# A nanobody against a Secundilactobacillus DUF2187 protein

The nanobody covers a patch of strands and loops on its target, a DUF2187 domain-containing protein from Secundilactobacillus, where hydrophobic side chains lie among polar ones.

Target: MQKFQQGELVRYESAEELQGPVIGKVIQVLQSNVVIEVLNFYFKDRQRVSELNFVITACPTELKSLRVINYGN

Starting nanobody: EVQLVESGGGLVQAGGSLRLSCVASGIGANLNAMAWYRQPPGNERDWVATIVQEITLYADSVKGRFTVSRDNAKNTLYLQMNSLEPEDTATYYCWDLLREIWGQGTLVTVSS

Predicted structure:
């Protein structure tokens, strides 16, 4: 499992919460979840993102770090 | 459909400068979450820089020499490259972080 740090940029994807992916920033790391601030998202999710007040509590498996990207993705 | 097209590459002497451009086009195109990558000859693509809203991040090898910026009115992402070194020789690609699409690349060659 990938570990996350406060301030880190991440890509979030979950079909249950939103229709498309989100680019976010980690604002808090909890025991089982990671809280992110939404920074970029598809327009079709604008109402849902606004209802969430631009904050998503995510499972670590829904997140991918944007620090360094390996070849062969 | 969003498309990314890089330009501005060329041959430059070590110590010189270049500015690369990446123009985004198509329905829904925007430059809010973008990155630059580069692929040296015979190697894999390496991360260079990221810009998300006003947050910028740089690979250690380019910090202080490269600057990423954007002009939303022109739908264009820029990479200003200063103090170029032969090791900067590569094909440079822009990458849309949200949509996960690449541009076609622009070649930069830095000679001694």
């Amino acid at each position: 499992m990938q570990k996350f740090q406060q301030g880190e940029l991440v890509r979030y994807e979950s079909a249950e919460e939103l229709q498309g992916p989100v680019i976010g920033k980690v604002i808090q790391v909890l025991q089982s979840n990671v809280v992110i601030e939404v920074l970029n998202f598809y327009f079709k999710d604008r109402q849902r993102v606004s209802e969430l007040n631009f904050v998503i509590t995510a499972c670590p498996t829904e997140l991918k770090s944007l620090r360094v990207i390996n070849y062969g993705n | 459909e969003v498309q990314l097209v890089e330009s501005g590459g060329g041959l430059v002497q070590a110590g010189g400068s270049l500015r690369l451009s990446c123009v985004a086009s198509g329905i829904g195109a925007n430059l809010n979450a973008m990155a630059w990558y580069r692929q040296p000859p015979g190697n894999e693509r390496d991360w260079v820089a990221t810009i998300v809203q006003e947050i910028t991040l740089y690979a250690d090898s380019v910090k202080g020499r490269f600057t990423v910026s954007r002009d939303n009115a022109k739908n264009t992402l820029y990479l200003q490259m200063n103090s170029l070194e032969p090791e900067d020789t590569a094909t440079y690609y822009c990458w849309d972080l949200l949509r996960e699409i690449w541009g076609q690349g622009t070649l930069v060659t830095v000679s001694s």

All structures and binding outcomes here are computed predictions, not measurements. Numbering is sequential along each chain. Each variant alters the incumbent, the best nanobody so far, and is compared with it.

## Variant 1

Problem: Do leucine in place of Asn32 and arginine in place of Gln53 impair predicted binding?

Solution: No, they improve it, and both carry forward. In CDR1, Leu32 still packs against target Asn40 but loses a hydrogen bond to the target's Leu39 backbone. In CDR2, Arg53 keeps glutamine's packing and hydrogen bond with that same leucine. Nanobody Asn30 gains a hydrogen bond to target Asn40, and framework Tyr37 and Trp47 reach target Tyr71 and Val68. Neither substitution can be credited alone.

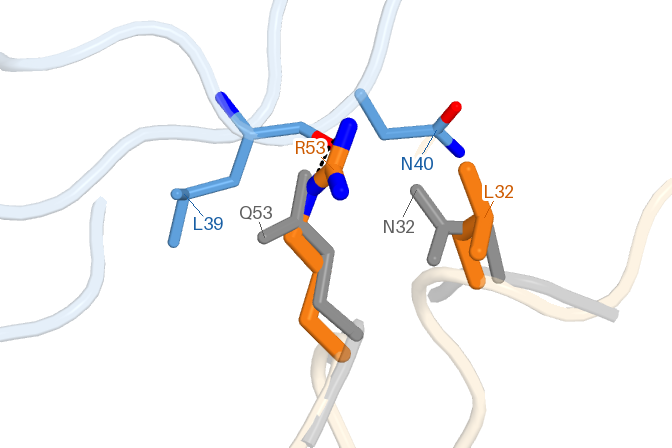
Leu32 and Arg53 (orange) replace the old side chains (gray) near target Leu39 and Asn40 (blue). Here and below, any dashes link polar atoms that lie close in one sampled model; the discussion ignores those that don't recur across predictions.

## Variant 2

Problem: With valine in place of Leu98 and tyrosine in place of Glu100, is binding expected to worsen?

Solution: Yes, greatly, and no reliable complex emerges. In the incumbent's CDR3, Leu98 nestles among target Pro21, Val22, Ile23, Asn40, Phe41 and Tyr42, while Glu100 forms a salt bridge with target Arg11. Valine is shorter and tyrosine uncharged, so either could be responsible.

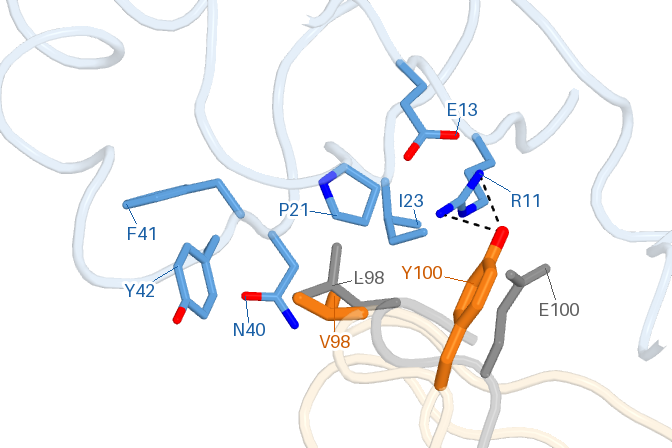
Val98 and Tyr100 with target residues including Arg11, Ile23 and Tyr42.

## Variant 3

Problem: Do isoleucine in place of Val52 and glycine in place of Arg53 make a better predicted binder?

Solution: No, a far poorer one, with no dependable placement. Val52 in CDR2 fits against target Leu9, Ile23 and Leu39. Isoleucine may crowd this hydrophobic cluster, while glycine removes the side chain lying along target Leu39.

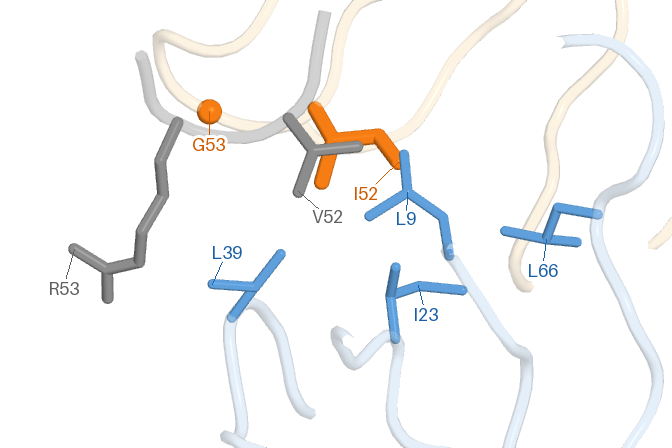
Ile52 and Gly53 with target Leu9, Ile23, Leu39 and Leu66.

## Variant 4

Problem: True or false: threonine in place of Asn30 favors predicted binding.

Solution: False; it disfavors it. Asn30 in CDR1 hydrogen-bonds to target Asn40, which the shorter threonine only grazes. Framework contacts with target Tyr71 and Gly72 also vanish, so reach may be only part of the explanation.

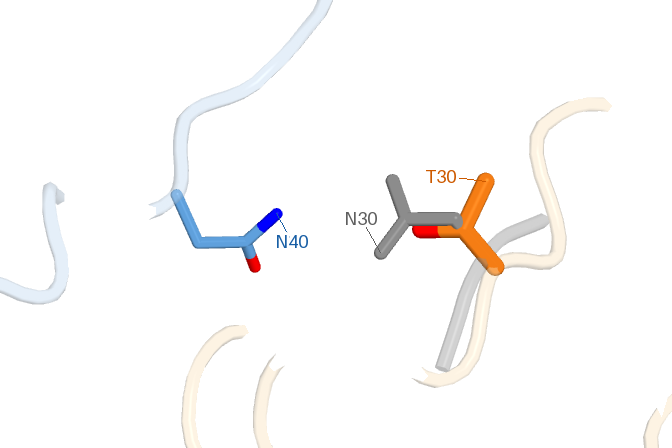
Thr30 with target Asn40.

## Variant 5

Problem: Tell me whether tyrosine in place of Arg53 affects modelled binding.

Solution: It seems to: binding weakens sharply, and the docking becomes uncertain. Arginine, like glutamine before it, packs against target Leu39 and hydrogen-bonds to its backbone. A rigid ring probably cannot do both.

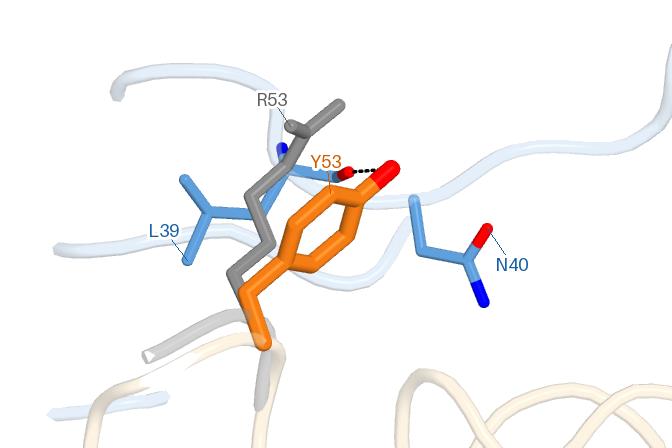
Tyr53 with target Leu39 and Asn40.

## Variant 6

Problem: Do leucine in place of Ile55 and isoleucine in place of Leu98 impair predicted binding?

Solution: Yes, severely, leaving no trustworthy pose. Ile55 in CDR2 rests on target Leu9, and Leu98 fills the pocket around target Ile23 and Phe41. Both substitutions preserve size and hydrophobicity, suggesting that branching matters at one or both sites.

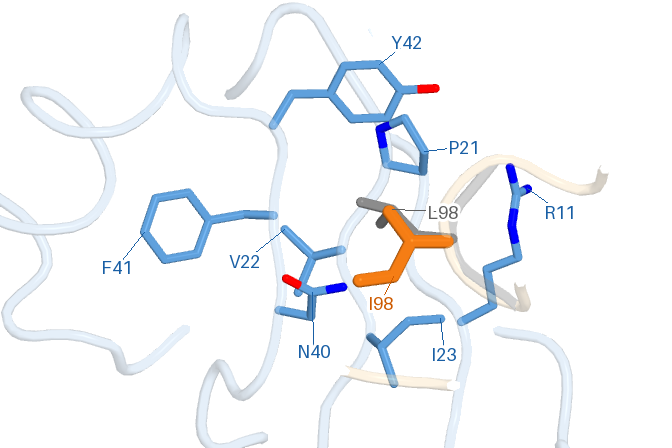
Ile98, laid onto the incumbent's pose, with target residues including Ile23 and Phe41.

## Variant 7

Problem: With lysine in place of Thr50, is binding expected to worsen?

Solution: Yes. Thr50 in CDR2 only brushes target Leu9, whereas lysine packs against target Leu66 and hydrogen-bonds to its backbone. However, framework contacts with target Val68, Tyr71 and Gly72 disappear, perhaps outweighing that gain.

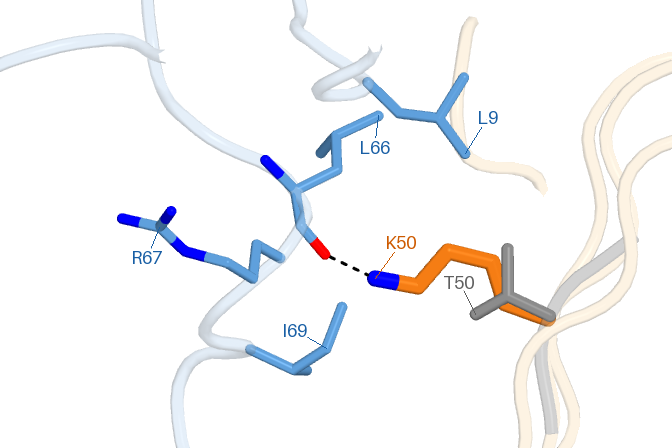
Lys50 with target Leu9, Leu66, Arg67 and Ile69.

## Variant 8

Problem: Do phenylalanine in place of Ile55 and valine in place of Glu100 make a better predicted binder?

Solution: No, a much poorer one, without a credible complex. Phenylalanine may be too bulky beside target Leu9, and valine cannot pair with the charge of target Arg11. The two effects cannot be separated.

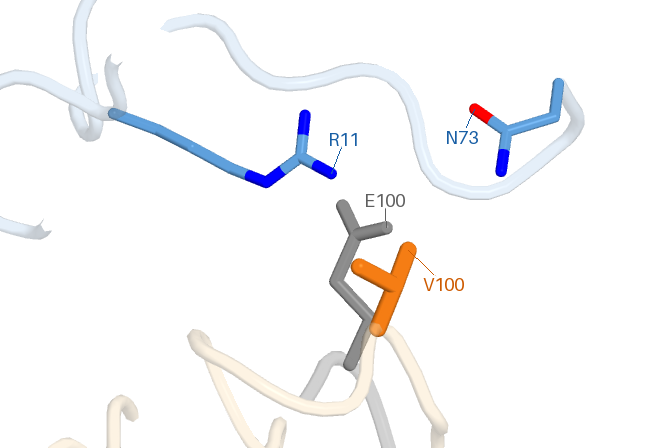
Val100 with target Arg11 and Asn73.

## Variant 9

Problem: True or false: aspartate in place of Leu57 favors predicted binding.

Solution: False; it is essentially unaffected, and the incumbent stays. This CDR2 position trades a glancing contact with target Leu9 for one with target Arg67, suggesting that it is peripheral. Nanobody Asn30's hydrogen bond and Trp47's packing are lost without evident cost.

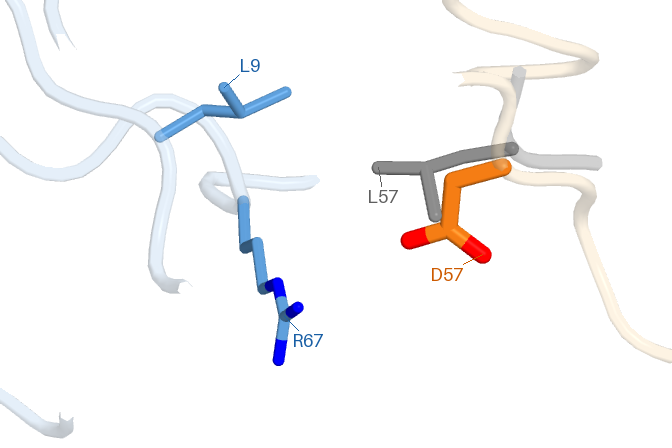
Asp57 with target Leu9 and Arg67.

## Variant 10

Problem: Tell me whether phenylalanine in place of Leu32 and glutamine in place of Arg53 affect modelled binding.

Solution: They seem to: binding weakens. Phe32 still packs against target Asn40, and Gln53 keeps both interactions with target Leu39. Nanobody Asn30 loses its hydrogen bond, but that proved harmless in variant 9, so the contacts leave the decline unexplained.

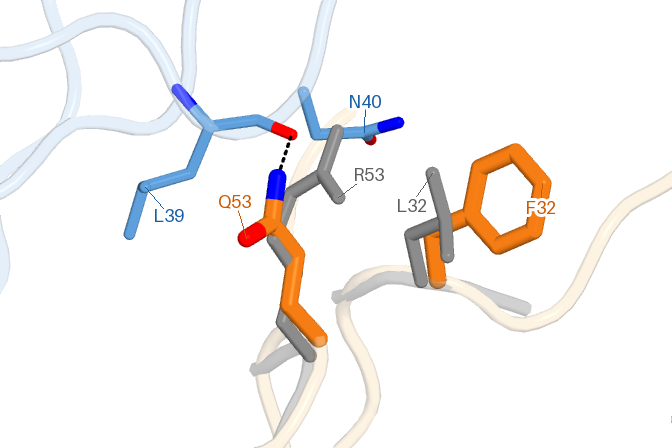
Phe32 and Gln53 with target Leu39 and Asn40.

## Variant 11

Problem: Does methionine in place of Leu98 impair predicted binding?

Solution: Yes, substantially. Methionine keeps the backbone hydrogen bond to target Arg11 and most pocket contacts, but misses target Val22. Elsewhere, nanobody Leu57 settles against target Leu9, while nanobody Asn30 and Glu44 lose contacts. The pocket appears to prefer leucine's forked shape to a flexible chain.

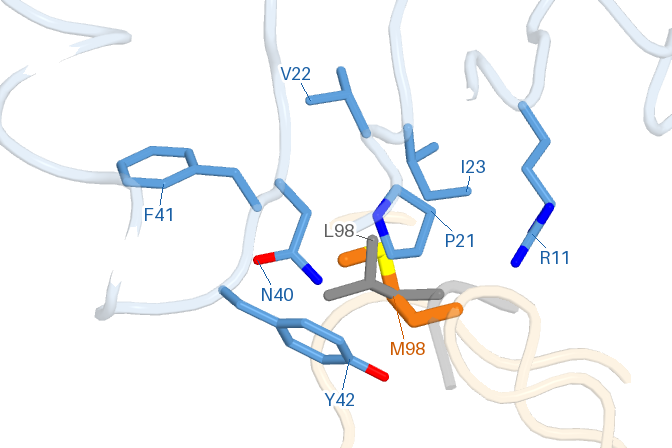
Met98 with target residues including Val22, Ile23 and Phe41.

## Variant 12

Problem: With glutamine in place of Leu98 and valine in place of Glu100, is binding expected to worsen?

Solution: Yes, markedly, and no convincing pose remains. Glutamine brings a polar amide to a largely hydrophobic pocket, and valine forfeits the salt bridge to target Arg11. Either could be costly.

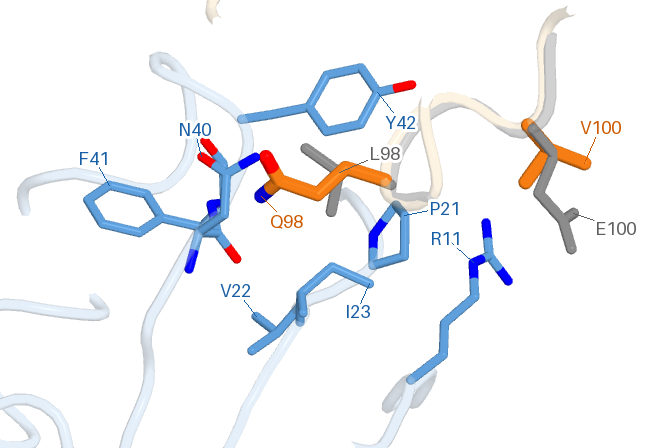
Gln98 and Val100, laid onto the incumbent's pose, with target residues including Arg11, Ile23 and Phe41.

## Variant 13

Problem: Does serine in place of Ala33 make a better predicted binder?

Solution: Yes, and it becomes the incumbent. This CDR1 residue still packs against target Ile23, and its new hydroxyl allows a hydrogen bond to target Asn40. Adding a polar partner with little bulk probably explains the gain, although nanobody Trp47 leaves target Val68.

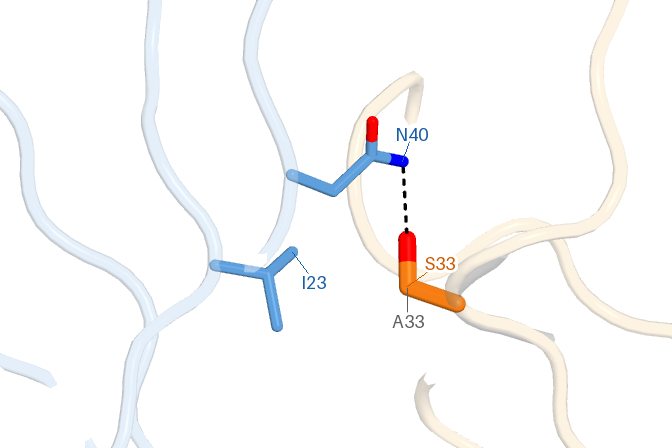
Ser33 with target Ile23 and Asn40.

## Variant 14

Problem: True or false: arginine in place of Ser33 favors predicted binding.

Solution: False; it strongly disfavors it, and the nanobody cannot be placed reliably. The space by target Ile23 and Asn40 accepts alanine or serine but probably has no room for a long, charged chain.

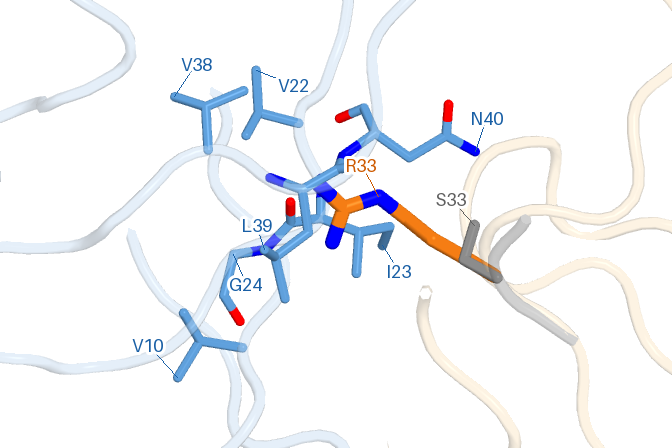
Arg33, laid onto the incumbent's pose, with target residues including Ile23, Leu39 and Asn40.

## Variant 15

Problem: Tell me whether isoleucine in place of Arg99 affects modelled binding.

Solution: It doesn't appear to, so arginine stays. Both side chains at this CDR3 position lie against target Tyr42, suggesting that packing matters more than charge. Nanobody Glu100 also comes near the like-charged target Glu13, with no clear net penalty.

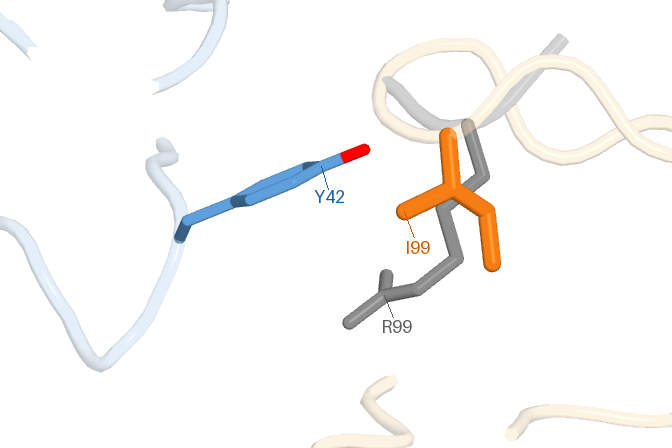
Ile99 with target Tyr42.

## Variant 16

Problem: Do isoleucine in place of Leu57 and proline in place of Glu100 impair predicted binding?

Solution: Yes, heavily. Ile57 gains packing against target Arg67, but Pro100 loses the salt bridge and merely skims target Arg11 and Asn73. Since position 57 tolerated aspartate, proline is the likelier cause, though it is not tested alone.

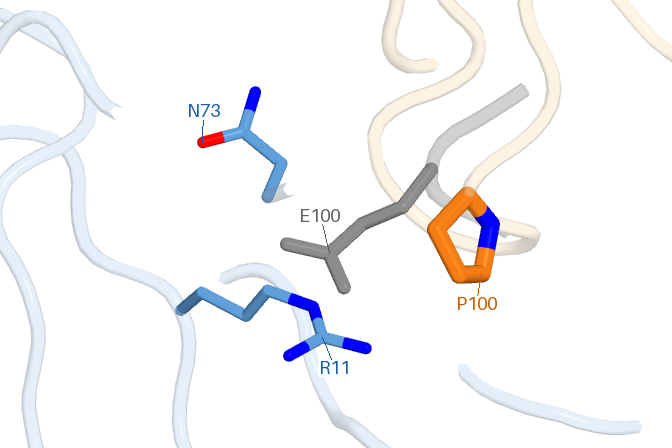
Pro100 with target Arg11 and Asn73.

## What does this target want?

The best design overall is variant 13, carrying Leu32, Ser33 and Arg53. It has a confidently modelled interface and is predicted to bind far better than the starting nanobody.

Final nanobody: EVQLVESGGGLVQAGGSLRLSCVASGIGANLLSMAWYRQPPGNERDWVATIVREITLYADSVKGRFTVSRDNAKNTLYLQMNSLEPEDTATYYCWDLLREIWGQGTLVTVSS

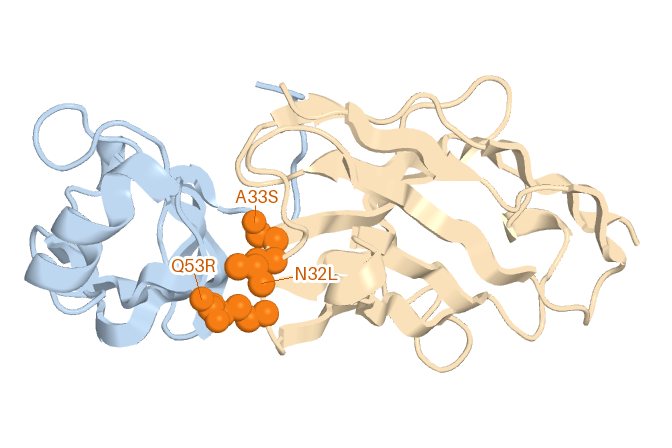
The final complex, with the target pale blue, the nanobody pale orange and side chains changed from the start as orange spheres.

The predictions favor a close hydrophobic fit: nanobody Leu98 in the pocket around target Ile23 and Phe41, with nanobody Val52 and Ile55 against target Leu9. Nanobody Leu97 and Leu98 also hydrogen-bond through their backbones to target Arg11. Acidic Glu100 pairs with that arginine and looks worth keeping, though it is never changed alone.

Around target Leu39 and Asn40, the predictions favor a small hydroxyl at nanobody position 33, asparagine at 30, and leucine at 32 together with a flexible hydrogen-bond donor, arginine, at 53. Positions 57 and 99 seem more tolerant. The changes to avoid are bulk at 33, lysine at 50, tyrosine at 53 and even conservative replacements of Leu98.